Design review of a minibinder against a Planococcus thioredoxin

The starting design was a largely helical minibinder of 93 residues, and it had no reliably predicted position on its target, a thiol-disulfide isomerase/thioredoxin from Planococcus. Nothing was measured in a lab, and every structure and effect described here was computed.

Target sequence: MKSKGVVFVQQLATMDEVKLFEASPDLNFLYVLTTGCGVCHALLPQIEEVFAEYPNIQTRQVNAADISELAGHLSIFTAPVLILFSDGKEILREARFVHIDEFDQKIAKIYKGFYS

Starting design: HRLTFEEAKELYEKRFGSIEELEKYVEKLAKKGLSKEEIFDKVFEFIEKKVRKKFGKKGNKEFYVMAYILAKKIVDRFFEENPDFLDLYELNQ

Computed backbone of the complex, before any changes:
């Protein structure tokens, strides 16, 4: 079953869903995009390839245009924004100009520390 | 498989011509005092327009990934090789 693609396609639609996702005790990765963002669409497949290597990390998207409170809640000033959470704590944040190999290395270290 | 810079360069050059025009565009924008972020946006838009012109309103995913990789790498290399332009940006802020 190819659940990884299905998980990454699933979008959070409400602030309550975002808050529940942030609070989960697992590693939870949120990809924040907005309507009409070409850079968001260009970066997403590269990020999906990274997370194919880390199946225990929960992954979701959210469109900032769908949730008016989101930008204030997450202190978002640009798109895309890549945020890793666990237990309501932000662990890692990247925005817009992402070095994919460096990002992958950071995720790998956090994953090993969390699940070892 | 993540698309490498060399693969993105080959993809671009097959269809749009030399990436030298992108490098010159980066230099032109940097001399105007644009930030690294603003230059990335302009270069990405430049490539995106070429893709739309050649393939219509919806280019395929591979060309948009190419645009991101080229814009990111060319801008990064420029500022790595020309660090004085970071100082110019700060003065303009």
């Amino acid at each position: 079953m190819k659940s990884k693609g299905v998980v990454f396609v699933q979008q959070l639609a409400t602030m309550d869903e975002v808050k529940l996702f942030e609070a989960s005790p697992d590693l939870n990765f949120l990809y924040v995009l907005t309507t009409g963002c070409g850079v968001c669409h260009a970066l997403l497949p590269q990020i999906e390839e990274v997370f194919a290597e880390y199946p225990n990390i929960q992954t979701r998207q959210v469109n900032a245009a769908d949730i008016s409170e989101l930008a204030g809640h997450l202190s978002i000033f640009t798109a895309p924004v890549l945020i890793l959470f666990s237990d309501g704590k932000e662990i890692l944040r990247e925005a817009r100009f992402v070095h994919i190999d460096e990002f992958d290395q950071k995720i790998a270290k956090i994953y090993k520390g969390f699940y070892s | 498989h993540r698309l490498t810079f060399e693969e993105a360069k080959e993809l671009y050059e097959k269809r749009f011509g030399s990436i030298e025009e992108l490098e010159k565009y980066v230099e032109k924008l940097a001399k105007k005092g644009l930030s690294k972020e603003e230059i990335f946006d302009k270069v990405f838009e430049f490539i995106e327009k070429k893709v739309r012109k050649k393939f219509g309103k919806k280019g395929n995913k591979e060309f948009y990934v190419m645009a991101y990789i080229l814009a990111k790498k060319i801008v990064d290399r420029f500022f790595e090789e020309n660090p004085d332009f970071l100082d110019l940006y700060e003065l303009n802020q």

A script chose the mutations, and each variant was built on and compared with the working design, the best one up to that point.

The first variant carried L3M, in a loop near the binder's N-terminus. With the starting pose uncertain, no contacts could be assigned to Leu3. The variant was a better predicted binder and became the working design. Met3 had no consistent contact with the target, so the interface did not explain the gain.

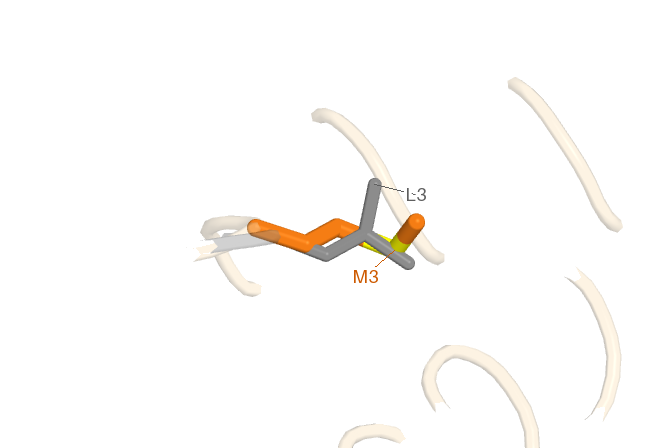
Close-up of L3M, with the old side chain gray and the new one orange; target residues are blue in the close-ups, but none lies near enough to be drawn here. Each close-up shows one of several predicted models, with close polar atoms joined by dashes; the text counts only contacts that most of the models share.

Y68N altered the binder's fourth helix, where Tyr68 lay against the target's Val39, Ala42 and Leu43 and hydrogen-bonded to the backbone of Arg96 and Val98. The mutation was predicted to diminish binding sharply and was dropped. The variant had no dependable pose. Asparagine presumably gave up the ring's packing and reach without supplying enough in return.

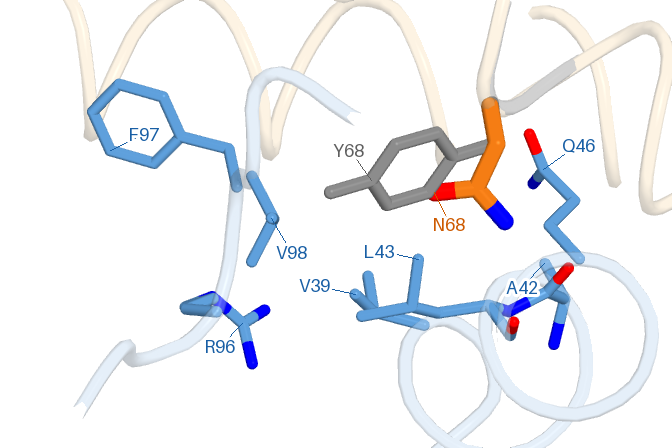
Y68N laid onto the earlier design's pose, with target residues Val39, Ala42, Leu43, Gln46 and Arg96 to Val98.

One turn back along that helix, Y64L replaced a tyrosine that rested on the target's Ala42. The result was a poorer predicted binder, so Tyr64 stayed. Leucine still touched Ala42, and the contacts alone did not account for the loss, though a broad ring may have covered this surface more fully.

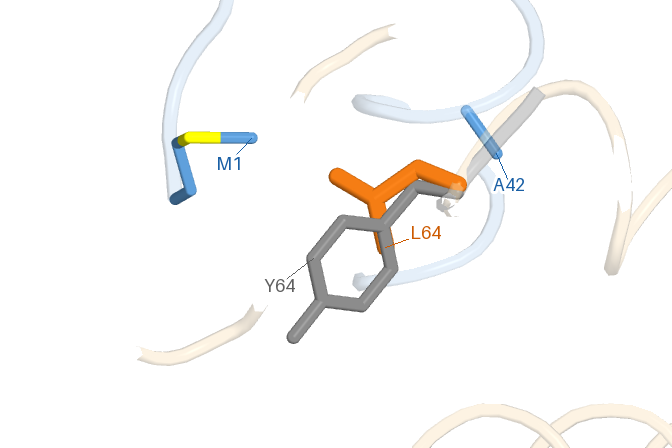
Y64L beside the target's Met1 and Ala42.

In the binder's third helix, Glu37 leaned on the target's Phe97, and E37S shortened it. Predicted binding fell, and the mutation was set aside. The binder's placement became uncertain, perhaps because serine was too short to meet the ring as glutamate's methylene groups had.

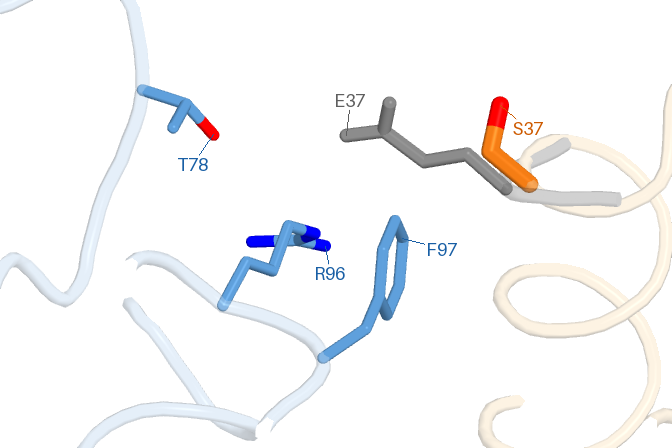
E37S with the target's Thr78, Arg96 and Phe97.

V65T put a hydroxyl in place of one methyl of Val65, a fourth-helix residue that sat against the target's Pro45 and Gln46. This variant was a poorer predicted binder and was not kept. No clear pose emerged. Since threonine has nearly the shape of valine, the added polarity was the likely cost.

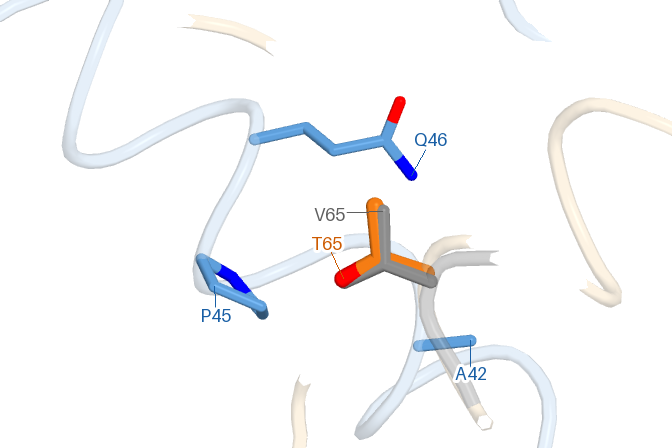
V65T near the target's Ala42, Pro45 and Gln46.

E37R and Y68E came together, replacing both the binder's glutamate on the target's Phe97 and its tyrosine between the Val39 to Leu43 patch and the Arg96 to Val98 backbone. The pair was predicted to diminish binding greatly, and neither was retained. The pose was unresolved. The charge reversal at 37, the loss of the ring at 68, or both could have been responsible.

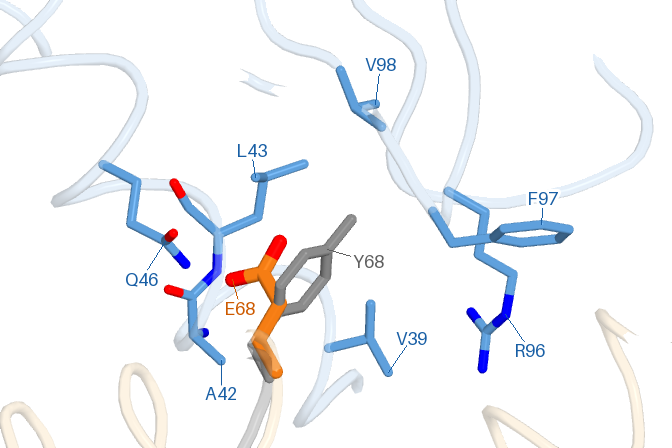
Y68E laid onto the earlier design's pose, among target residues including Val39, Leu43, Gln46 and Arg96.

D41N removed the charge from third-helix Asp41, which formed a salt bridge with the target's Arg96. It made a poorer predicted binder, and the aspartate remained. The variant could not be placed with confidence. Asparagine matches aspartate in size but cannot form an ion pair, which suggested that the charge itself mattered.

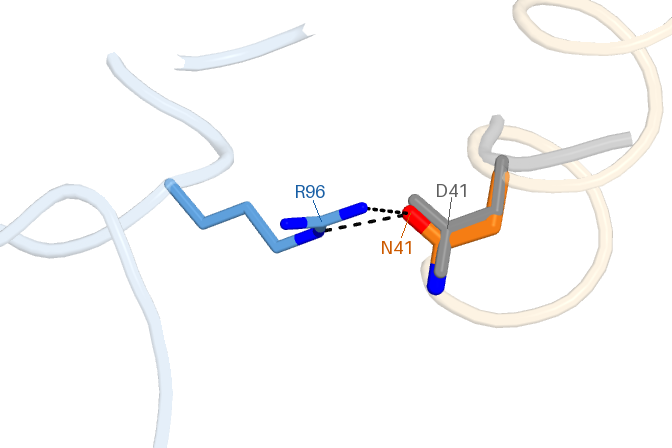
D41N next to the target's Arg96.

K72R exchanged one long, positive side chain for another in the fourth helix, where Lys72 ran along the target's Phe97 and Val98. Predicted binding was essentially unchanged, and the working design kept its lysine. Arg72 touched Phe97 but not Val98, and its larger charged head apparently brought no net benefit.

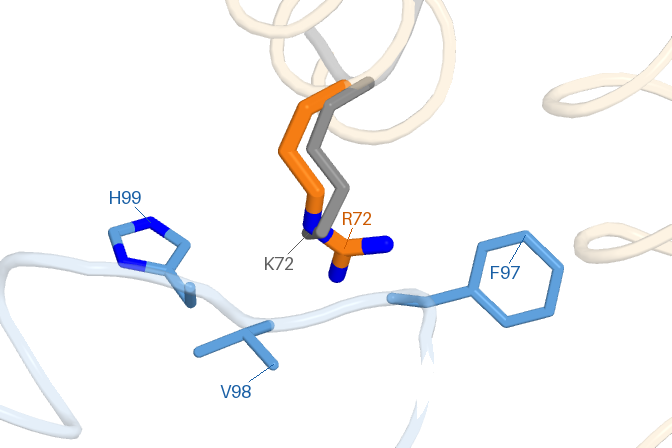
K72R alongside the target's Phe97, Val98 and His99.

Y68D put aspartate in place of the binder's Tyr68, which still touched the target's Val39, Ala42 and Leu43 and bonded to the backbone of Arg96 and Val98. The variant was a far better predicted binder and took over as the working design. Asp68 traded those contacts for a hydrogen bond to the target's Gln46. Elsewhere, the binder's Tyr64 reached Gly38, Lys72 hydrogen-bonded to the backbone of Val98, and Asp76 hydrogen-bonded to His99.

Removing the ring may have let the helix settle differently along the target. Small size could not have been the whole reason, because asparagine had fared so badly here. A short side chain with a negative charge, and hence a stronger hydrogen-bond acceptor, seemed to be what counted. The longer glutamate had been tried only with E37R and could not be judged separately.

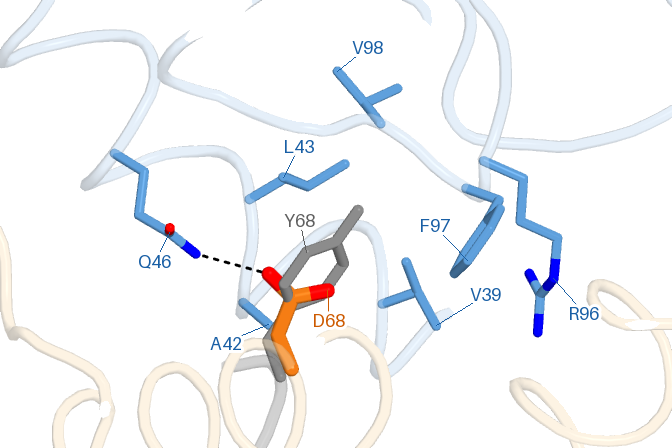
Y68D with target residues Val39, Ala42, Leu43, Gln46 and Arg96 to Val98.

D68H then replaced the binder's new aspartate, the partner of the target's Gln46, with histidine. Predicted binding dropped steeply, and Asp68 was kept. The variant lacked a settled pose. Histidine is bulkier and has no negative charge, so it probably reproduced neither aspartate's hydrogen bond nor tyrosine's packing.

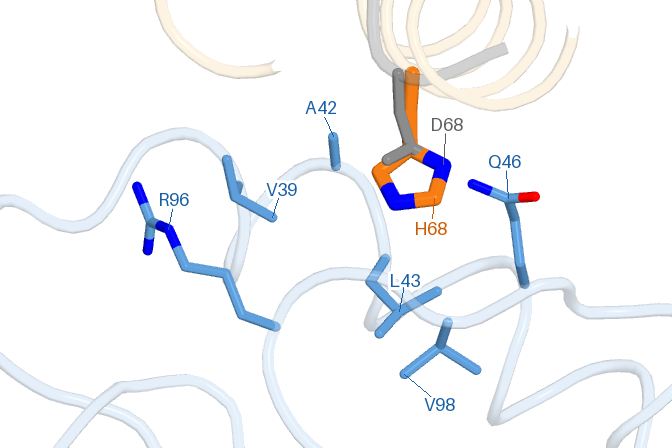
D68H among target residues including Leu43, Gln46, Arg96 and Val98.

K36R changed a third-helix lysine that only grazed the target's Phe97. It gave a poorer predicted binder and was discarded. Arg36 brushed the same ring just as lightly, leaving the decline unexplained by the contacts.

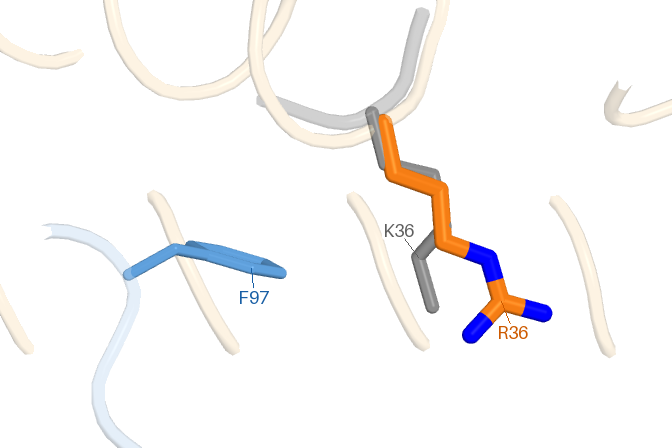
K36R near the target's Phe97.

V65Q placed a longer, polar side chain where the binder's Val65 now rested on the target's Gln46. The variant was a much poorer predicted binder, so valine stayed. Its position on the target was uncertain. Together with the threonine result, this pointed to a need for a compact, nonpolar residue here.

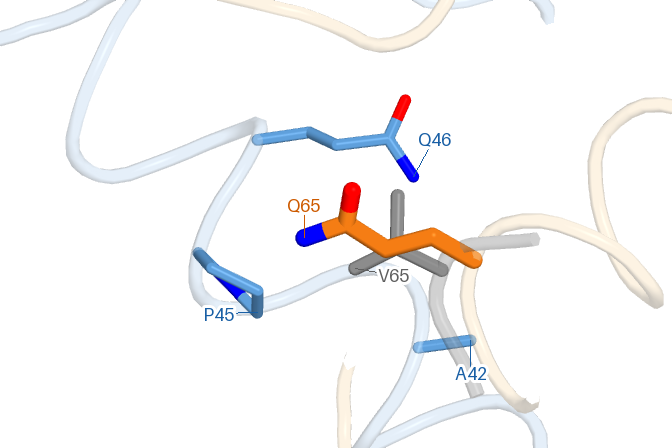
V65Q with the target's Ala42, Pro45 and Gln46.

F44M swapped an aromatic ring for a flexible chain in the third helix, where Phe44 covered the target's Gly38, Val39 and Ala42. The mutation was predicted to diminish binding severely and was rejected. No reliable pose remained. Glycine and alanine leave a shallow surface that a flat, rigid ring probably covered better than methionine could.

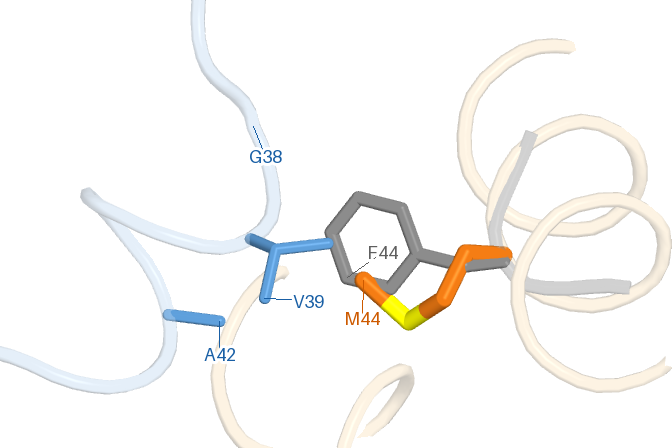
F44M over the target's Gly38, Val39 and Ala42.

K36Q and K72V replaced two binder lysines at once. Lys36 had skimmed the target's Phe97, while Lys72 had lain against Phe97 and Val98 and hydrogen-bonded to the Val98 backbone. Together they were predicted to boost binding greatly, and both entered the working design. Gln36 still made only a glancing contact with Phe97, and Val72 nestled against Phe97 and His99.

Elsewhere, the binder's Phe40 gained contact with the target's Arg96, and Arg2 gained Gln46 while losing Ile100. Asp76 stopped packing against His99 but kept its hydrogen bond. Valine may have suited the two rings, and shedding positive charge may have helped near the target's Arg96, but neither mutation was tested alone.

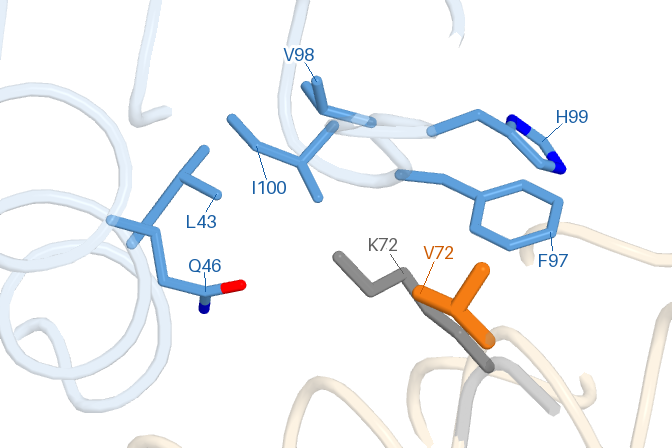
K72V with target residues including Phe97, Val98, His99 and Ile100.

R2E reversed a charge in the binder's N-terminal loop. Arg2 had stretched across the target's Gln46, Glu49 and Val50, hydrogen-bonded to Glu49 through its backbone, and formed salt bridges with Asp101 and Asp104. The variant was a far poorer predicted binder and was not carried forward. It had no well-defined pose, plausibly because glutamate lost the salt bridges and faced an acidic patch that repelled it.

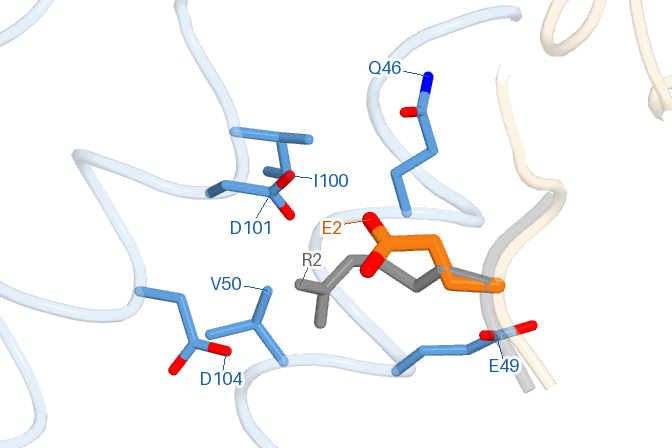
R2E laid onto the earlier design's pose, with target residues including Glu49, Asp101 and Asp104.

R2P put proline in place of the same arginine, with its packing, its backbone bond to the target's Glu49 and its salt bridges to Asp101 and Asp104. Predicted binding again fell heavily, and Arg2 stayed. The pose was once more in doubt. Proline adds no negative charge, so losing arginine's interactions may have been enough, although its rigid backbone and missing amide hydrogen could also have hurt.

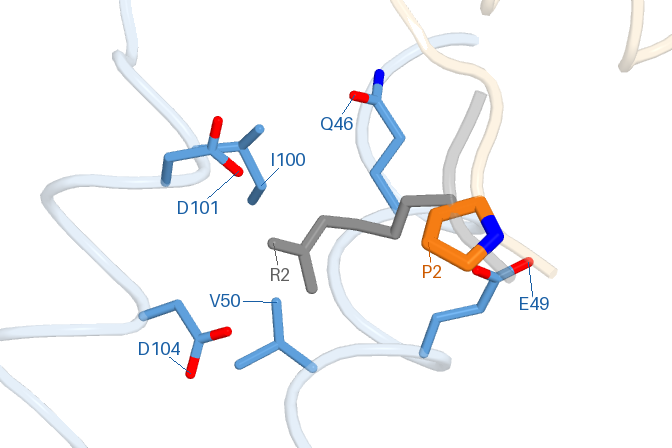
R2P laid onto the earlier design's pose, with target residues including Gln46, Glu49, Asp101 and Asp104.

The best design overall carried L3M, K36Q, Y68D and K72V. It was a far better predicted binder than the starting design, and its interface was modelled with confidence.

Final design: HRMTFEEAKELYEKRFGSIEELEKYVEKLAKKGLSQEEIFDKVFEFIEKKVRKKFGKKGNKEFYVMADILAVKIVDRFFEENPDFLDLYELNQ

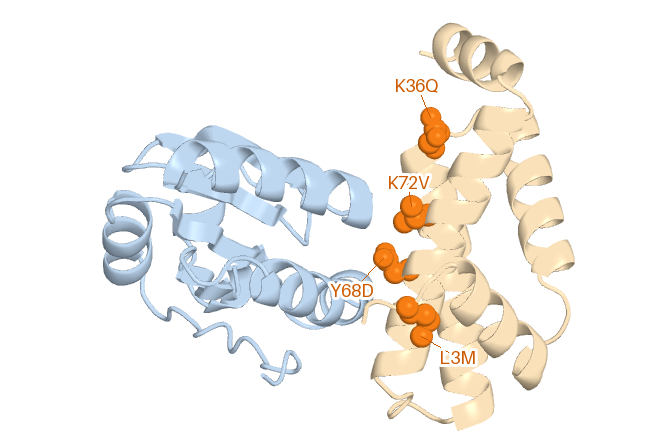
The final complex, with the target pale blue, the binder pale orange and the side chains that differ from the start shown as orange spheres.

On the target's helical surface, the predictions favored aromatic cover for Gly38, Val39 and Ala42 from binder positions 44 and 64, and a compact nonpolar residue at 65 against Pro45 and Gln46. They favored a short acidic side chain at 68 to hydrogen-bond with Gln46, and arginine at position 2 to reach Asp101 and Asp104.

Along the target's Arg96 to His99 loop, they favored aspartate at binder position 41 to pair with Arg96, and glutamate over serine at 37 against Phe97. Valine at 72 beside Phe97 and His99 was supported only jointly with glutamine at 36. The binder's Phe40, Lys61 and Asp76 also contacted the target but were never varied. The changes to avoid, by these predictions, were aliphatic replacements for the rings at 44 and 64, polar residues at 65, asparagine or histidine at 68, arginine at 36, and loss of the charges at 2 and 41.